Interviewer: What is the target?

Designer: A bacterial carrier domain-containing protein, possibly just one domain of it. The site is a mostly helical surface with an adjoining loop, mixing hydrophobic, polar and acidic side chains.

Interviewer: The target's sequence is: MTTNDWTRAQLVECVLESVRQLLAVGADFNPQSDLVAAGLDSLAVTQLMLAIEERTGIWVDESRLTPDNLRSAETLAACVYEQLADG

The starting binder, a nanobody numbered sequentially along its chain, is: QVQLVESGGGLVQAGGSLRLSCAASGITVSSVFVAWYRQDPGKQRALVARIGRLGRIRYDDSVKGRFTISRDNAKNTVHLQMNSLKPEDTAVYYCNAVDLDTRAEYWGQGTQVTVSS

Predicted starting complex, target first:
């Protein structure tokens, strides 16, 4: 397995940094901020997943990419954490 | 101006090999995500293989062990080595690049791969 031992908190930071880079939000954007309100659309989701995979080595299964899981950096990081722990 | 130019497609017998090349200009292949997609008639393009900026590689399960994606930074080119080809590998293959810094996506023209039984 090539993935590191990620904690949930580390994944939140990783996802947040990926979102900041992709959506050009400021440093005051926080883990609870709404991603759709910040500009995440269907075209941008794939790009965000690429950024996450680059940092973590994990490609999030499409069945987990629900509106609830994509609501914020915190919910998406929880999704990544759960998938990493399951695999 | 960004261009992706595919080459190396053609007709080959089952069990044979082909090497696809994607020569890039206007971007640096090590600074973007480069992927090969395939398209069957009437279907959406499906990922075959991707190589990320740091060299991380992902393959579709159907091609693992048979196909190898690689990057030649000196020639600014990405390759797909296709071994043990099967008739079901017949498709148009496209090179794709995603530049996360500019949020841009680029596609090549496609190259036909036909595998006869």

What is the evidence?

Designer: Every structure and outcome comes from a prediction model, with nothing measured in a lab. Each mutant is compared with the working design, the best so far.

Interviewer: Take Arg53Leu in the binder's CDR2 with Ala104Asp in CDR3.

Designer: Arg53 forms a salt bridge with the target's Glu54, and Ala104 grazes its Gln47. The pair is predicted to destabilize the complex and is dropped. No reliable pose emerges, though leucine cannot preserve that charge pairing.

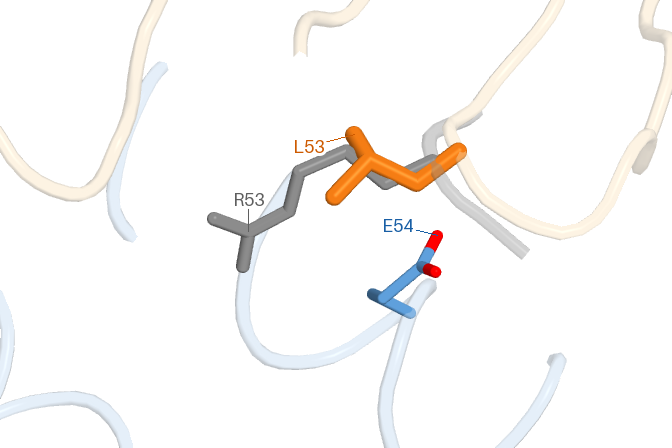
Arg53Leu beside Glu54, with the old side chain gray, the new one orange and target residues blue. Each close-up shows one of several predicted models, with close polar atoms joined by dashes; the text counts only contacts that most of the models share.

Interviewer: What about Arg58Ile in CDR2 with Asp101Phe in CDR3?

Designer: Arg58 lies against the target's Trp59, while Asp101 brushes its Gln21. Predicted affinity decreases sharply. The binder's placement becomes uncertain, so contacts cannot tell us why.

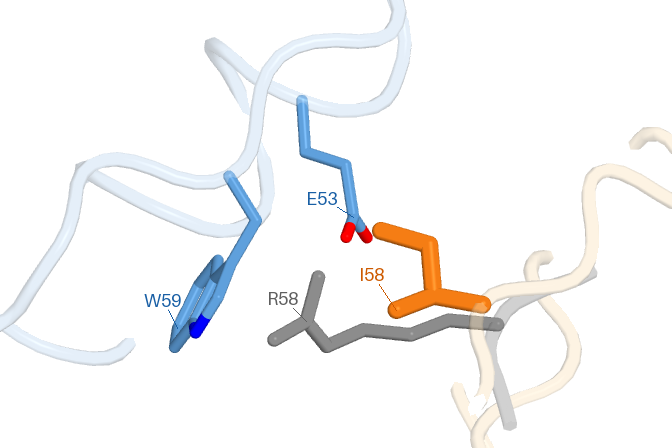
Arg58Ile near the target's Glu53 and Trp59.

Interviewer: And Leu100Ser with Arg103Gln, both in CDR3?

Designer: Leu100 rests on the target's Gln47 and Ala51, and Arg103 on its Leu22. This mutant is predicted to destabilize the complex greatly. There is no trustworthy pose, but both side chains shrink, which may cost packing.

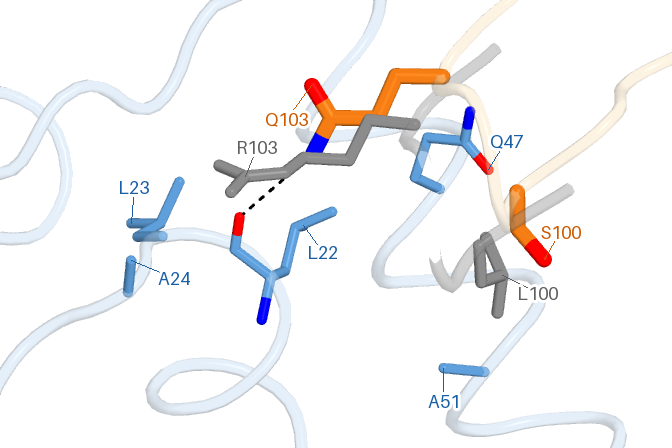
Leu100Ser and Arg103Gln with the target's Leu22, Gln47 and Ala51.

Interviewer: How do Val98Ile and Ala104Gly fare in CDR3?

Designer: Val98 sits against the target's Leu50, and Ala104 hardly reaches its Gln47. Predicted affinity increases, making this the working design. Ile98 covers the target's Gln47 as well as Leu50, while Gly104 stays marginal and the binder's Arg56 loses a hydrogen bond to the target's Glu53 backbone. The extra carbon may fill space, though either replacement could be responsible.

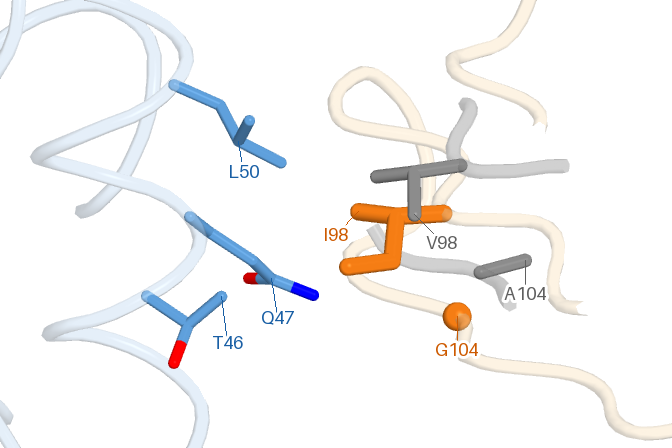
Val98Ile and Ala104Gly with the target's Thr46, Gln47 and Leu50.

Interviewer: What does Asp99Tyr do in the same loop?

Designer: Asp99 has no lasting contact with the target. The replacement is predicted to stabilize the complex and is kept. The backbones of the binder's Tyr99 and Thr102 now hydrogen-bond to the target's Gln47, while that of Arg103 lets go. The benefit probably comes from reshaping the loop.

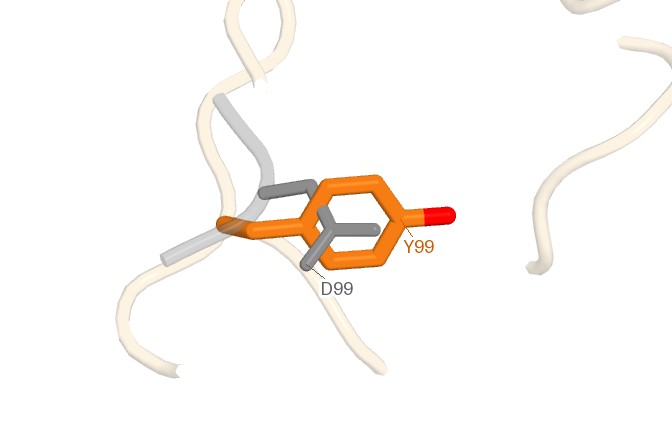
Asp99Tyr, with no target residue close enough to draw.

Interviewer: What happens with Arg53Lys?

Designer: Arg53 still pairs with the target's Glu54. With lysine, predicted affinity decreases steeply, so arginine stays. Lys53 only skims the glutamate. Positive charge alone seems insufficient, and arginine's reach and broad guanidinium group probably matter.

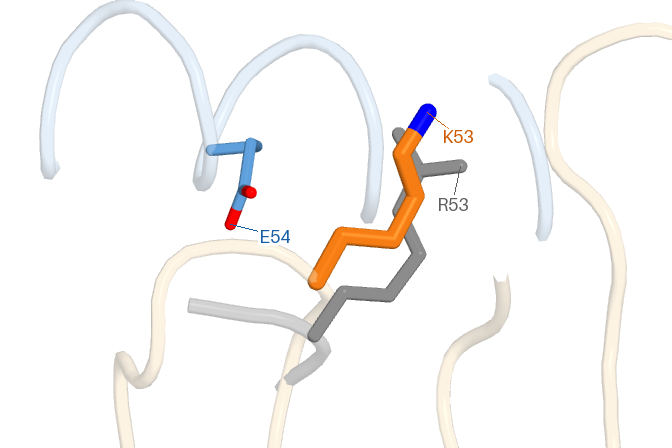
Arg53Lys beside the target's Glu54.

Interviewer: And Arg56Met in CDR2?

Designer: Arg56 leans on the target's Glu53. Predicted affinity is essentially unchanged, and the working design stands. Methionine makes the same contact, suggesting that a long side chain serves here without a charge.

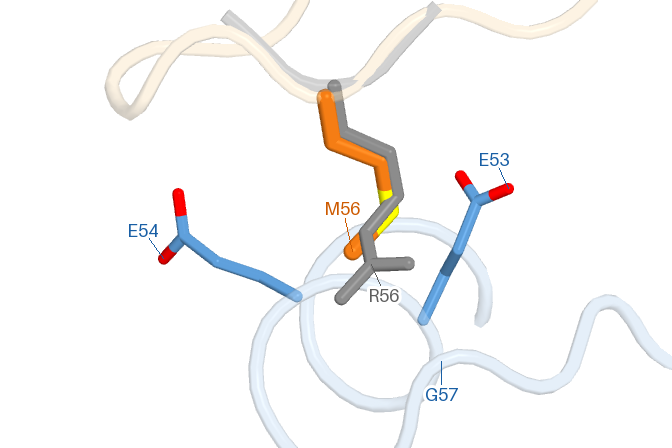
Arg56Met near the target's Glu53, Glu54 and Gly57.

Interviewer: Consider Phe33Trp in CDR1 with Thr102Gly in CDR3.

Designer: Phe33 covers the target's Leu50 and Glu54, and Thr102's backbone bonds to its Gln47. Together the replacements are predicted to stabilize the complex, and both carry forward. Trp33 extends the packing to the target's Glu53 and hydrogen-bonds to Glu54. Gly102 merely brushes the target's Gln21, and the binder's Asp101 takes over the backbone bond, while Arg103 loses a salt bridge to the target's Asp41. Tryptophan's larger ring and NH plausibly suit this partly acidic patch, but glycine may contribute too.

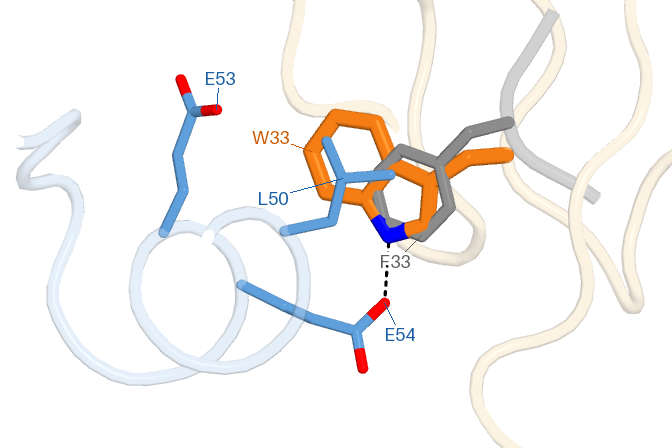
Phe33Trp with the target's Leu50, Glu53 and Glu54.

Interviewer: What about Arg58Gln?

Designer: Arg58 rests on the target's Trp59. Predicted affinity holds about level, so the replacement is not adopted. Glutamine keeps that contact, the binder's Trp33 trades the target's Glu53 for Trp59, and Arg56 forms a salt bridge with that glutamate. Charge appears dispensable at position 58.

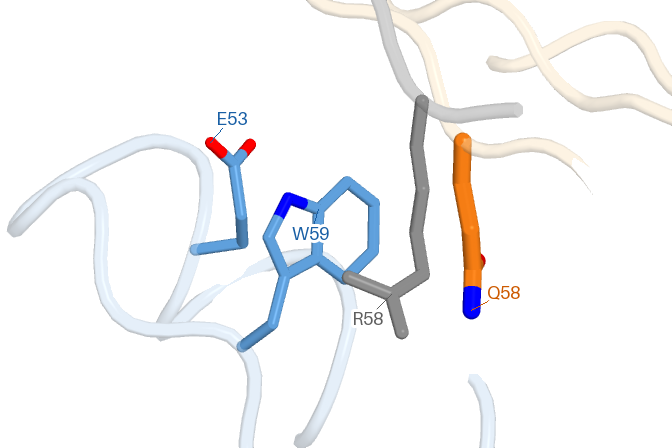
Arg58Gln near the target's Glu53 and Trp59.

Interviewer: And Arg53Ser with Gly104Leu?

Designer: Arg53 holds its salt bridge, and Gly104 lies at the fringe of the target's Leu43 and Gln47. A large decrease in affinity is predicted. Ser53 hydrogen-bonds to the target's Glu54, probably a poor substitute for an ion pair, and Leu104 stays peripheral. Although the binder's Arg103 regains its salt bridge, Ile98 leaves the target's Leu43 and Asp101 loses its backbone bond.

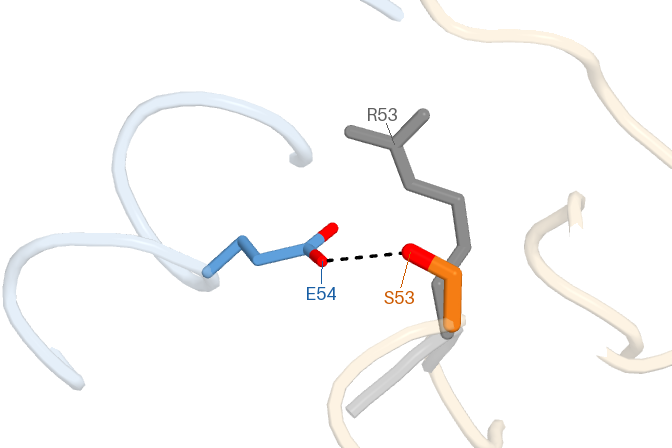
Arg53Ser beside the target's Glu54.

Interviewer: What comes of Arg53Tyr with Leu100Ile?

Designer: Arg53 pairs with the target's Glu54, while Leu100 spans its Gln47, Leu50 and Ala51. The mutant is predicted to destabilize the complex severely. Tyr53 lies against the glutamate and bonds to it through its backbone, while Ile100 loses the target's Gln47. The binder's Arg50 gains a salt bridge to the target's Glu53, but that apparently cannot offset the missing arginine, the altered branching, or both.

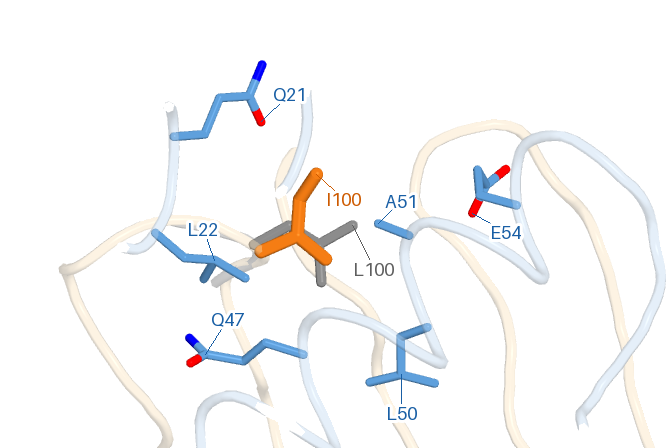
Leu100Ile with the target's Gln47, Leu50 and Ala51.

Interviewer: How about Ile98Tyr with Asp101Val?

Designer: Ile98 nestles against the target's Leu43, Gln47 and Leu50, and Asp101's backbone bonds to that glutamine. Predicted affinity decreases greatly. Tyrosine might be too bulky or valine might distort the loop, but the pose is too uncertain to say.

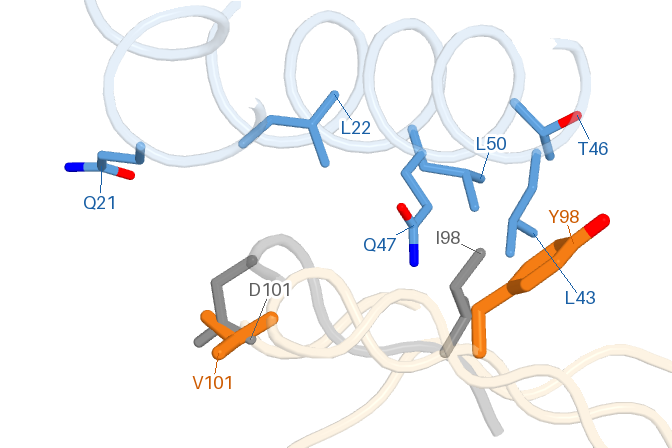
Ile98Tyr and Asp101Val with the target's Gln21, Leu43, Gln47 and Leu50.

Interviewer: And Trp33Asn with Asp101Asn?

Designer: Trp33 covers the target's Leu50, Glu53 and Glu54, hydrogen-bonding to the last, and Asp101 bonds to its Gln47. These replacements are predicted to destabilize the complex strongly. Asn33 retains only the target's Leu50, Asn101 just grazes its Gln21, and the binder's Ile98 slips off the target's Leu43. Losing the broad ring and losing the backbone bond are both plausible causes.

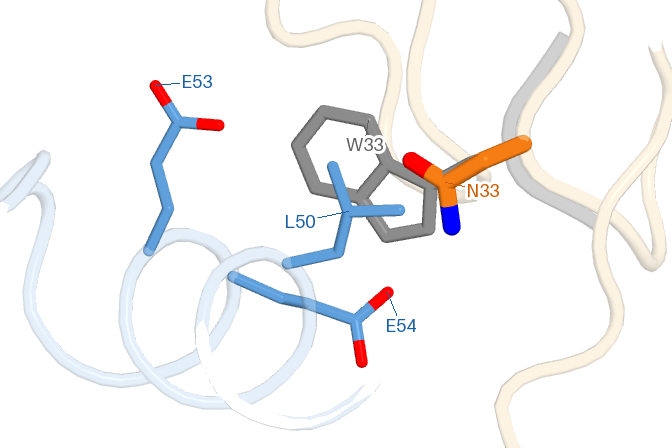
Trp33Asn with the target's Leu50, Glu53 and Glu54.

Interviewer: What about Leu54Glu in the binder's CDR2 with Gly104Ser?

Designer: Leu54 scarcely meets the target's Glu54, and Gly104 skims its Leu43 and Gln47. Here predicted affinity decreases by a wide margin. The new glutamate makes no stable contact, Ser104 only brushes the target's Gln47, and the binder's Trp33, Ile98 and Asp101 lose contacts. The acidic patch may repel the glutamate, or serine may disturb a loop shape that glycine allows.

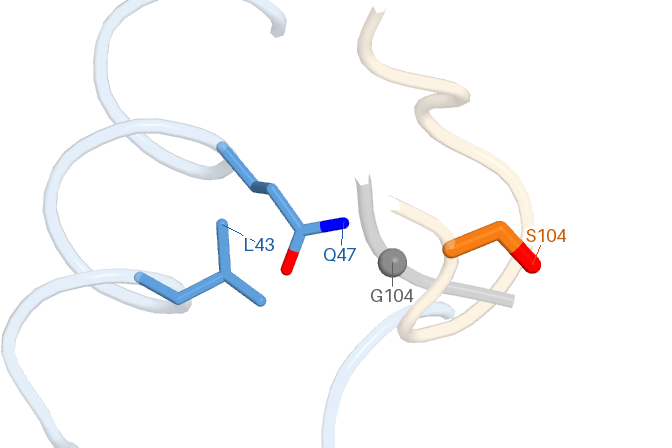
Gly104Ser near the target's Leu43 and Gln47.

Interviewer: Take Arg58Tyr with Leu100Arg.

Designer: Arg58 contacts the target's Trp59, and Leu100 its Gln47, Leu50 and Ala51. The prediction is a heavily destabilized complex, with no dependable pose. Arginine could be a poor match for that largely nonpolar patch, though tyrosine may share the blame.

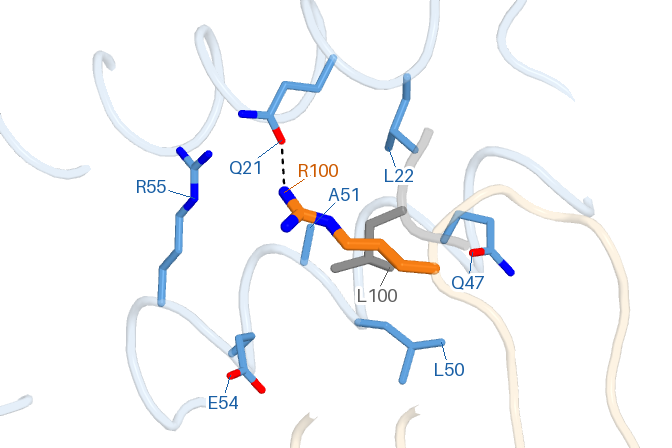
Leu100Arg among target residues including Gln47, Leu50, Ala51 and Arg55.

Interviewer: And Arg53Tyr with Leu100Gly?

Designer: Arg53 supplies the salt bridge and Leu100 the helix packing. Predicted affinity decreases, and the working design stays. Tyr53 rests on the target's Glu54, while Gly100 hardly reaches its Gln21, Leu22 and Gln47. Both losses probably count, but the contacts do not explain why the decline is milder than with isoleucine at position 100.

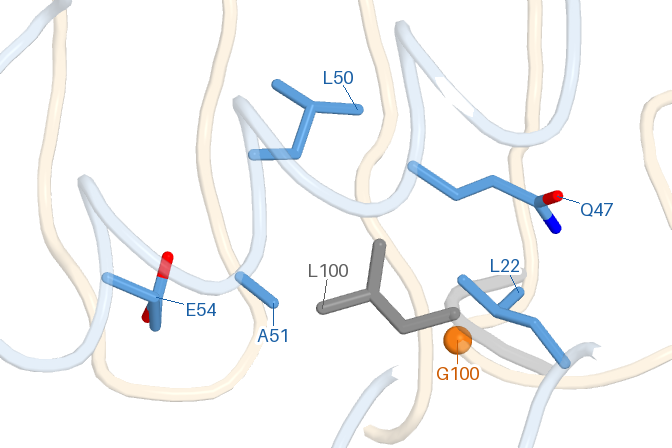
Leu100Gly with the target's Leu22, Gln47, Leu50 and Ala51.

Interviewer: Which design comes out best overall?

Designer: The one carrying Phe33Trp, Val98Ile, Asp99Tyr, Thr102Gly and Ala104Gly. Its predicted affinity is far above the start's, and its interface is modelled with confidence.

Its sequence is: QVQLVESGGGLVQAGGSLRLSCAASGITVSSVWVAWYRQDPGKQRALVARIGRLGRIRYDDSVKGRFTISRDNAKNTVHLQMNSLKPEDTAVYYCNAIYLDGRGEYWGQGTQVTVSS

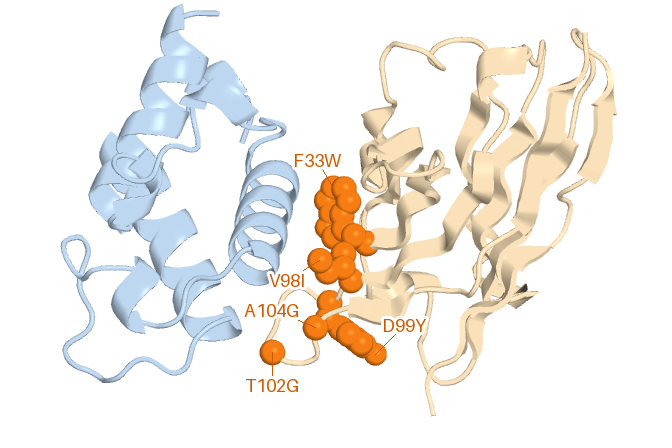
The final complex, with the target pale blue, the binder pale orange and side chains that differ from the start as orange spheres.

Interviewer: What does this target want from a binder?

Designer: The predictions favor hydrophobic cover around the target's Leu50, with polar partners for its Glu54 and Gln47. On the binder, that means tryptophan at 33 to pack and donate a hydrogen bond, arginine at 53 for the salt bridge, and aliphatic Ile98 and Leu100 along the helix. They also favor a CDR3 with Tyr99, Asp101 and glycines at 102 and 104, whose backbone meets the target's Gln47. Binder positions 56 and 58 look more forgiving, accepting methionine and glutamine respectively.

The clearest thing to avoid is replacing Arg53, even with lysine. The predictions also disfavor shrinking Trp33, enlarging Ile98, replacing Leu100 or Gly104, and putting an acid at binder position 54, though those warnings all come from paired replacements and are less certain.